Client: My target is a DUF3168 domain-containing protein: MSIYLDNNRKWHTAQWVRSQLLACEELQELVGDKIYPVIAPEETAGDYIIVYRSAYGRDRDKSGDTHSEAYVTVLCFSDDYDGSIELVKLVDAVLDGGRNDEVGKTMGWCETRATLDESEEGYSDGKFFQSLTFEIS

My starting design is a 69-residue minibinder: MEEIIEKVKKRLSEEDVEEFLDFLAQIEEENPGKQFSIKHIVRIYAYRLSERKRELMIEALEEYLEDNQ

Where do they meet?

Consultant: The binder's second and third helices and their connecting loop cover target residues Pro37 to Glu42. The third helix also reaches the target's Ile50, Tyr52, Phe77, Ser124, Asp125 and Phe129, and the fourth meets its Glu120. All structures and binding effects discussed here are inferred by computation, not measured.

Client: What does glutamate in place of the binder's His40 do?

Consultant: It is predicted to be strongly deleterious. His40, in the third helix, rests against target Ile39 and Glu42 and hydrogen-bonds to the Ala40 backbone. The variant has no reliable docked arrangement, so repulsion from Glu42 is only an inference.

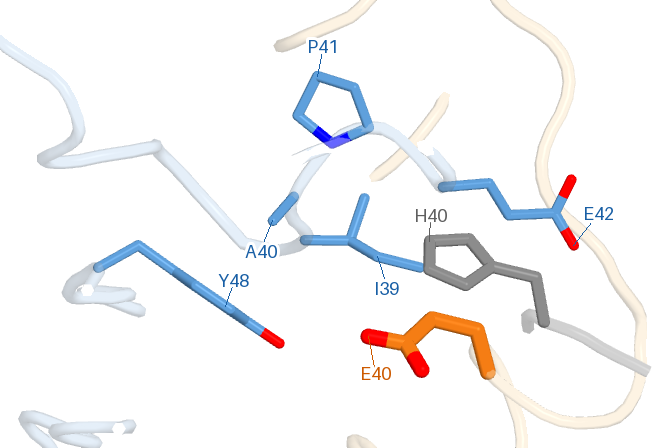
Glutamate (orange) in place of His40 (gray), with target Ile39, Ala40, Pro41, Glu42 and Tyr48 (blue). Dashes in these pictures mark polar contacts in a single prediction; the description keeps to bonds found in a majority of the models.

Client: And the shorter aspartate in place of His40?

Consultant: That ranks far below the starting design too, and again the binder cannot be placed with confidence. Both acids would bring negative charge near target Glu42, and neither side chain normally donates a hydrogen bond.

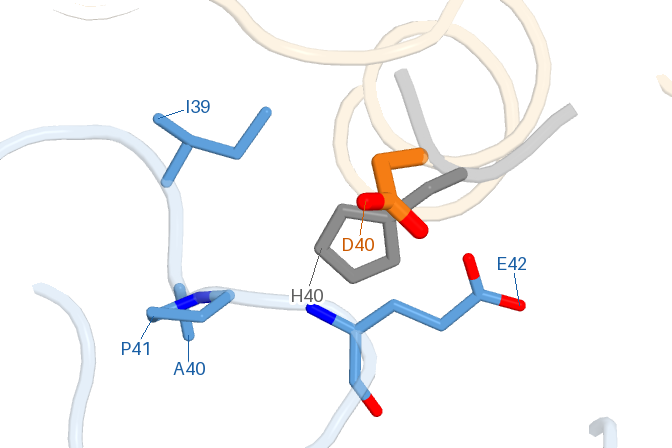
Aspartate in place of His40, with target Ile39 through Glu42.

Client: What about phenylalanine in place of Gln26?

Consultant: The variant ranks far lower. Gln26, in the second helix, lies against target Val38. A hydrophobic ring might seem a natural partner for valine, but no convincing complex emerges, perhaps because the rigid ring does not fit.

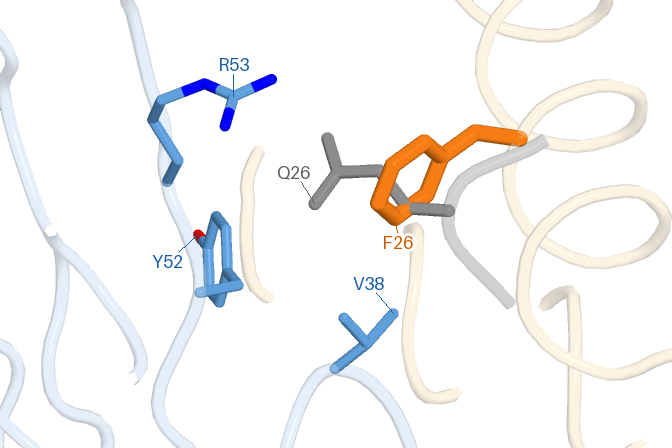
Phenylalanine in place of Gln26, with target Val38, Tyr52 and Arg53.

Client: How does lysine in place of Leu49 fare?

Consultant: It is predicted to be deleterious. This loop leucine has no lasting contact with the target, and lysine only grazes target Glu120, while binder Gln26 gains contact with target Arg53. These contacts do not explain the decline.

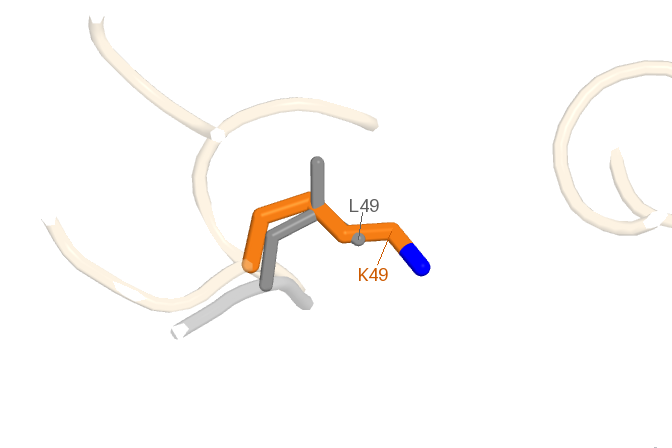
Lysine in place of Leu49, with no target residue near enough to draw.

Client: And glycine in place of Arg54?

Consultant: That ranks much lower. Arg54, in the fourth helix, forms a salt bridge with target Glu120, and the variant has no dependable binding position. Glycine removes the charged side chain and may also loosen the helix.

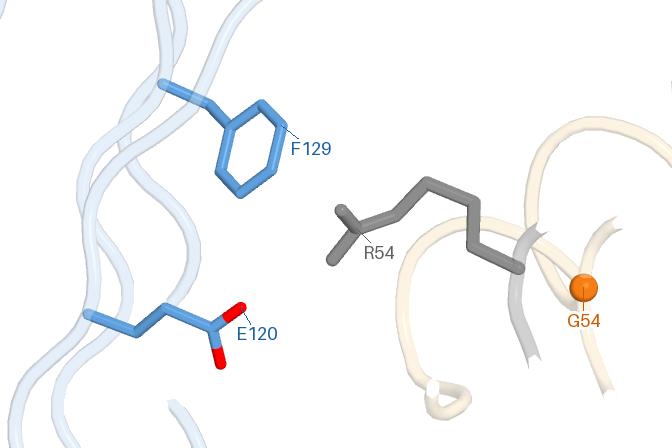
Glycine in place of Arg54, with target Glu120 and Phe129.

Client: What happens with lysine in place of Arg43?

Consultant: The substitution is predicted to be beneficial, and this variant becomes the current lead. From the third helix, either residue lies against target Asp125 and forms a salt bridge with it. Positive charge suits that acidic partner, but the contacts leave the preference for lysine unexplained.

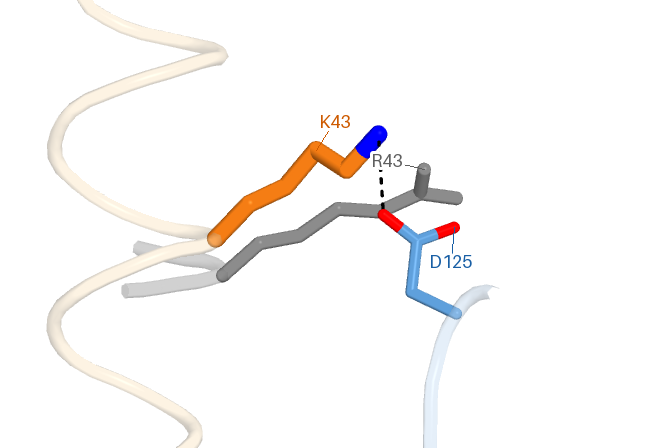
Lysine in place of Arg43, with target Asp125.

Client: On that background, what about asparagine in place of His40?

Consultant: It ranks lower than the current lead. Asparagine keeps the contacts with target Ile39 and Glu42 and the hydrogen bond to the Ala40 backbone. A neutral donor seems more tolerable than an acid, though it may fill the space less well than histidine's ring.

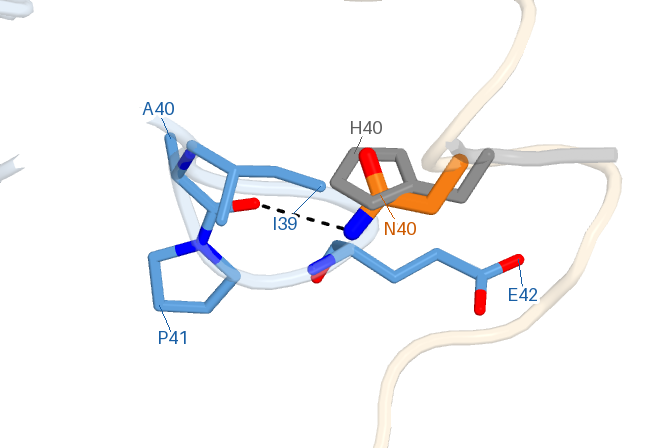
Asparagine in place of His40, with target Ile39 through Glu42.

Client: And arginine in place of His40?

Consultant: The predicted effect is strongly deleterious. Arginine retains histidine's contacts and adds hydrogen bonds to the target's Pro41 backbone and Tyr48, while binder Gln26 picks up target Arg53. Those gains cannot explain the result; accommodating such a long, flexible side chain may cost more than they return.

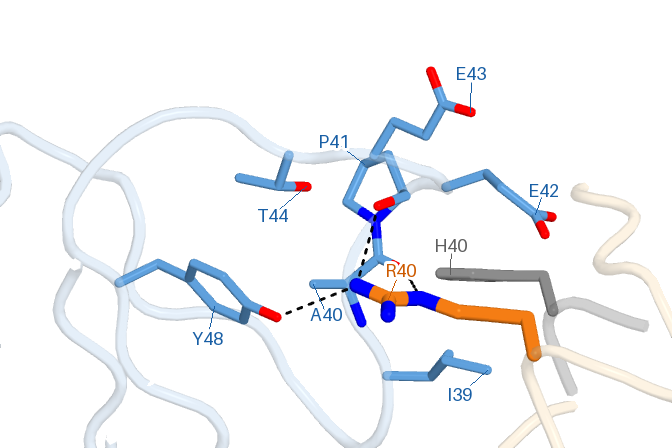
Arginine in place of His40, with target Ile39 through Thr44 and Tyr48.

Client: With Lys43 present, what does phenylalanine in place of Gln26 do?

Consultant: Once more it ranks far lower, with no trustworthy docking. In the current lead, Gln26 touches target Val38 and also hydrogen-bonds to the target's Arg53 backbone. The drop on both backgrounds suggests that this spot accommodates a slim polar side chain better than a bulky ring.

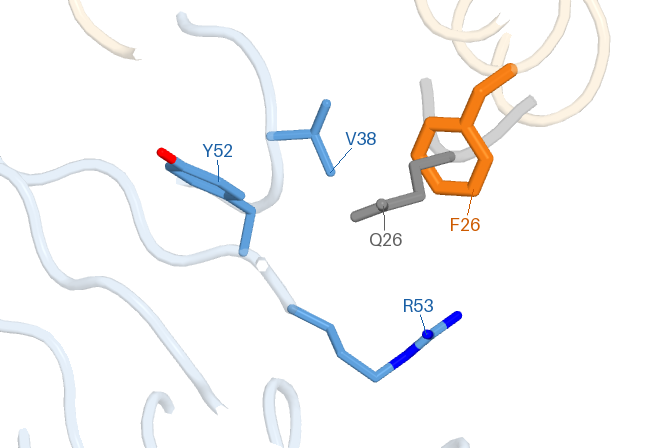
Phenylalanine in place of Gln26, with target Val38, Tyr52 and Arg53.

Client: What about glycine in place of Arg48?

Consultant: It is predicted to be neutral, and the current lead keeps arginine. Arg48, in the third helix, leans on target Tyr52, whereas glycine only brushes Tyr52, Leu75 and Ser131. Binder Phe23 and Gln26 gain contacts with target Tyr52 and Arg53 respectively, while binder Tyr47 loses its hydrogen bond to target Ser124. The gains and losses may cancel.

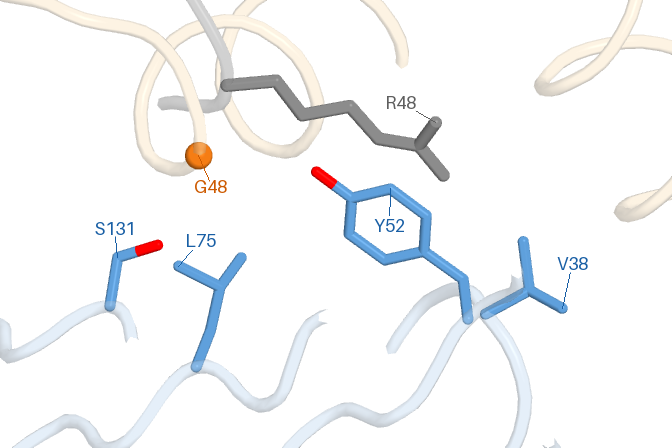
Glycine in place of Arg48, with target Val38, Tyr52, Leu75 and Ser131.

Client: And lysine in place of Glu29?

Consultant: The variant ranks about level and is not carried forward. Glu29, in the second helix, only skims target Trp11, and lysine makes no persistent contact. The position is probably too peripheral for a charge reversal to matter.

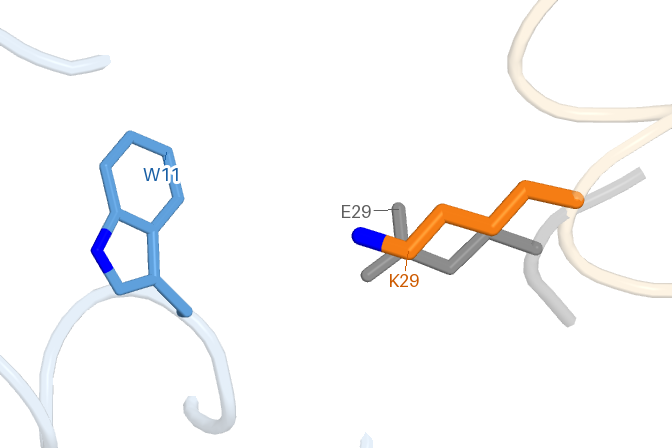
Lysine in place of Glu29, with target Trp11.

Client: How does glutamine in place of Ile44 fare?

Consultant: It ranks higher and joins Lys43 in the current lead. Ile44, in the third helix, sits against target Ile39 and Ile50. Glutamine gives up Ile50, keeps Ile39, and hydrogen-bonds to the target's Ala40 backbone and Tyr48. Its amide appears to satisfy polar groups that isoleucine cannot. Elsewhere, binder Arg48 gains a hydrogen bond to the target's Val38 backbone, and binder Gln26 loses its bond to target Arg53.

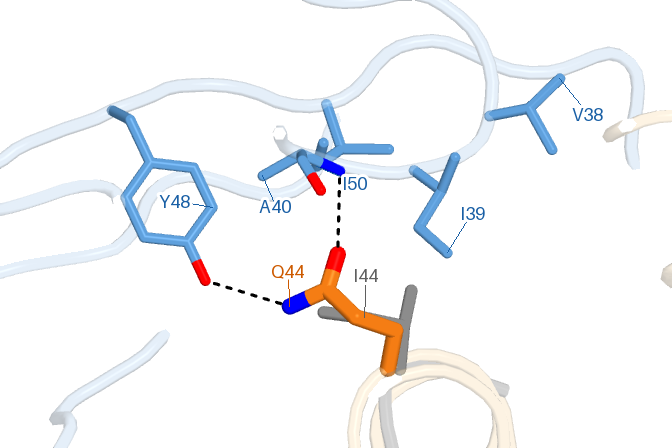
Glutamine in place of Ile44, with target Val38, Ile39, Ala40, Tyr48 and Ile50.

Client: What about tyrosine in place of Asn31?

Consultant: This is predicted to be beneficial, and the current lead takes it up. Asn31, in the loop after the second helix, by now makes only glancing contact with target Pro37 and Ile39. Tyrosine lies against both and hydrogen-bonds to their backbones, and binder Phe23 also gains contact with Ile39. The larger side chain plausibly spans a gap, offering both a packing surface and a hydroxyl.

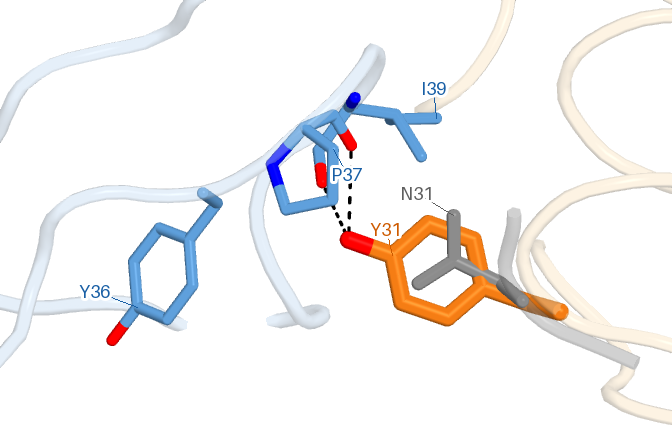
Tyrosine in place of Asn31, with target Tyr36, Pro37 and Ile39.

Client: What does lysine in place of Tyr47 do?

Consultant: It ranks far below the current lead. Tyr47, in the third helix, nestles against target Phe77, Ser124 and Phe129 and hydrogen-bonds to the Ser124 backbone. Lysine keeps only Phe77 and adds a hydrogen bond to target Tyr48. A thin, charged chain probably covers this aromatic patch poorly.

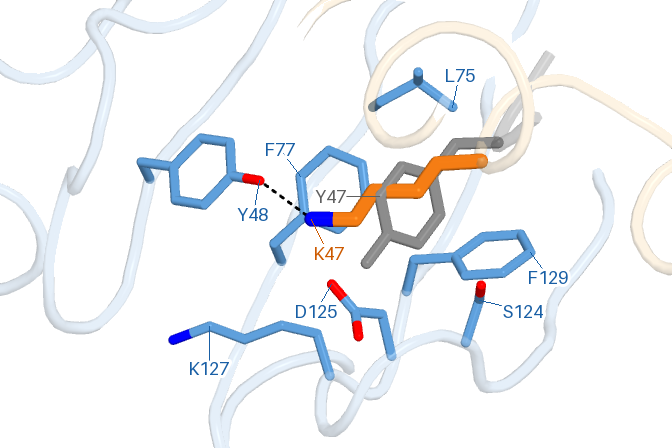
Lysine in place of Tyr47, with target Tyr48, Phe77, Ser124 and Phe129.

Client: And glutamine in place of Tyr47?

Consultant: That too is predicted to be strongly deleterious. Only the contact with target Phe77 survives at this position. Binder Phe23, Lys43 and Arg54 also lose their packing against target Ile39, Asp125 and Phe129 respectively. Since glutamine is uncharged, the missing ring looks like the shared problem.

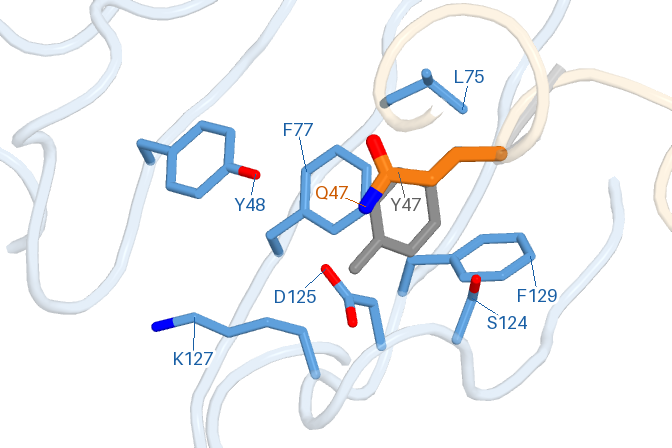
Glutamine in place of Tyr47, with target Phe77, Ser124 and Phe129.

Client: What about phenylalanine in place of Tyr47?

Consultant: The predicted effect is neutral, and tyrosine stays. Phenylalanine preserves the packing against target Phe77, Ser124 and Phe129 without the backbone hydrogen bond. Because only the hydroxyl is removed, this suggests that the ring does most of the work.

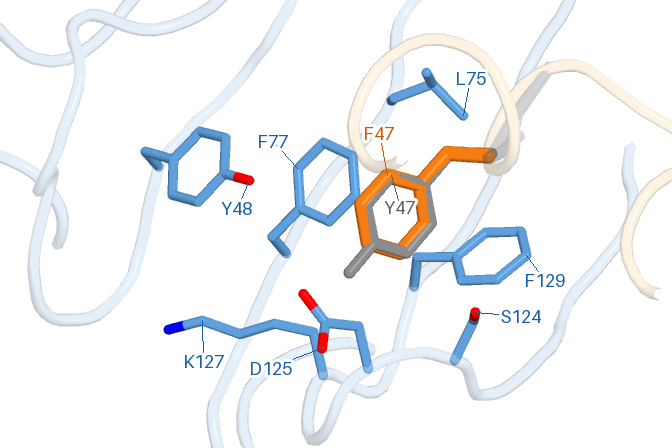
Phenylalanine in place of Tyr47, with target Phe77, Ser124 and Phe129.

Client: How does tyrosine in place of Arg48 fare?

Consultant: It ranks lower. The new tyrosine keeps arginine's hydrogen bond to target Val38 and contact with Tyr52, and adds Thr73 and Leu75. Binder Asp22 gains a salt bridge with target Arg53, and binder Phe23 and Gln26 meet Tyr52. However, Phe23 leaves target Ile39, binder Lys43 stops packing against target Asp125, and binder Gln44 loses its bond to target Ala40. The ring may shift the binder away from more useful contacts.

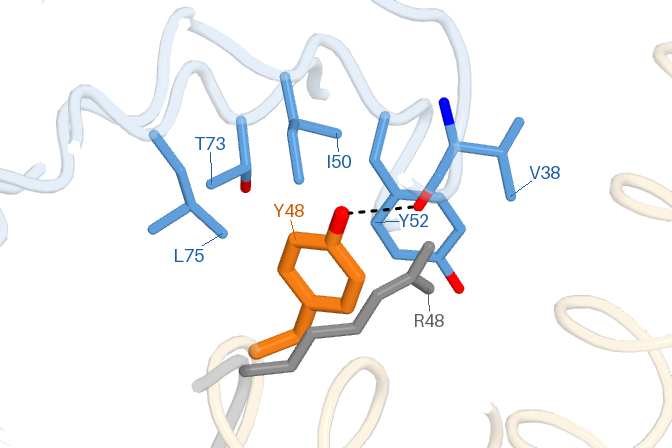
Tyrosine in place of Arg48, with target Val38, Tyr52, Thr73 and Leu75.

Client: And leucine in place of Tyr47?

Consultant: The substitution is predicted to be strongly deleterious. Leucine reaches target Phe77 and Phe129 but not Ser124. Binder Gln44 loses its hydrogen bond to target Tyr48, and binder Phe23 and Arg54 slip off target Ile39 and Phe129 respectively. Hydrophobicity alone seems insufficient without a broad, flat ring.

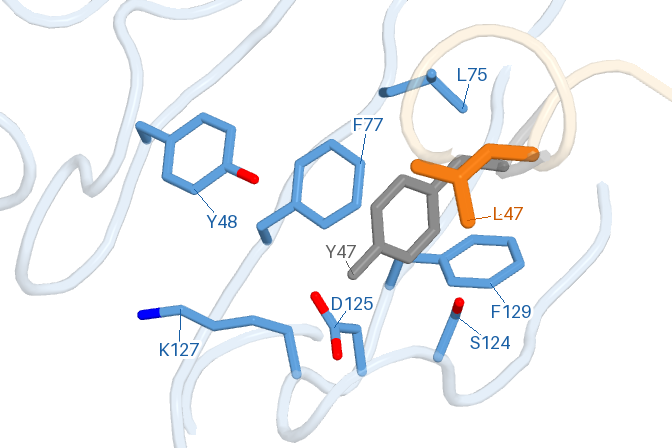
Leucine in place of Tyr47, with target Tyr48, Phe77, Ser124 and Phe129.

Client: What about serine in place of Arg54?

Consultant: That variant ranks lower. In the current lead, Arg54 rests on target Phe129, while serine holds no stable contact. Together with the glycine result, this suggests that the position needs a long side chain to reach the target.

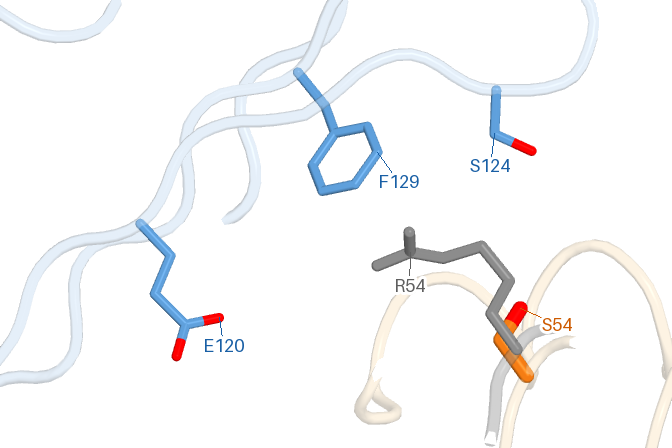
Serine in place of Arg54, with target Glu120, Ser124 and Phe129.

Client: Which design ranks highest overall?

Consultant: The one with lysine in place of Arg43, glutamine in place of Ile44 and tyrosine in place of Asn31. It ranks far higher than the starting design, and its interface is predicted with confidence. Its sequence is: MEEIIEKVKKRLSEEDVEEFLDFLAQIEEEYPGKQFSIKHIVKQYAYRLSERKRELMIEALEEYLEDNQ

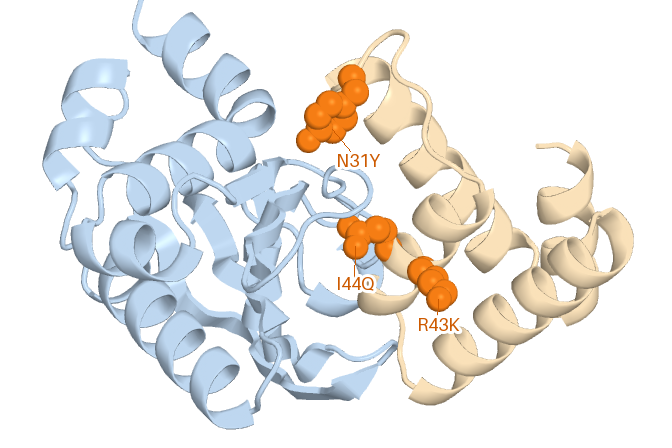
The whole final complex, with the target pale blue, the binder pale orange, and binder Tyr31, Lys43 and Gln44 as orange spheres.

Client: So what does this target want from a binder?

Consultant: The predictions favor covering target Pro37 to Glu42 with a mix of packing and hydrogen bonds to its backbone. Binder Phe23, Ile27 and Phe36 give hydrophobic cover to target Ile39, while binder Tyr31, His40 and Gln44 both pack and hydrogen-bond. They also favor an aromatic ring at binder position 47 against target Phe77 and Phe129, lysine at 43 beside target Asp125, and arginine's reach at 54.

They disfavor acids or arginine at binder position 40, and asparagine less severely, along with phenylalanine at 26, tyrosine at 48, lysine at 49, nonaromatic residues at 47 and small ones at 54. Position 29 tolerates lysine, and 48 tolerates glycine, at least before Gln44 and Tyr31 are present. Extra contacts alone do not ensure better predicted binding; they seem to help when the side chain also fits the space.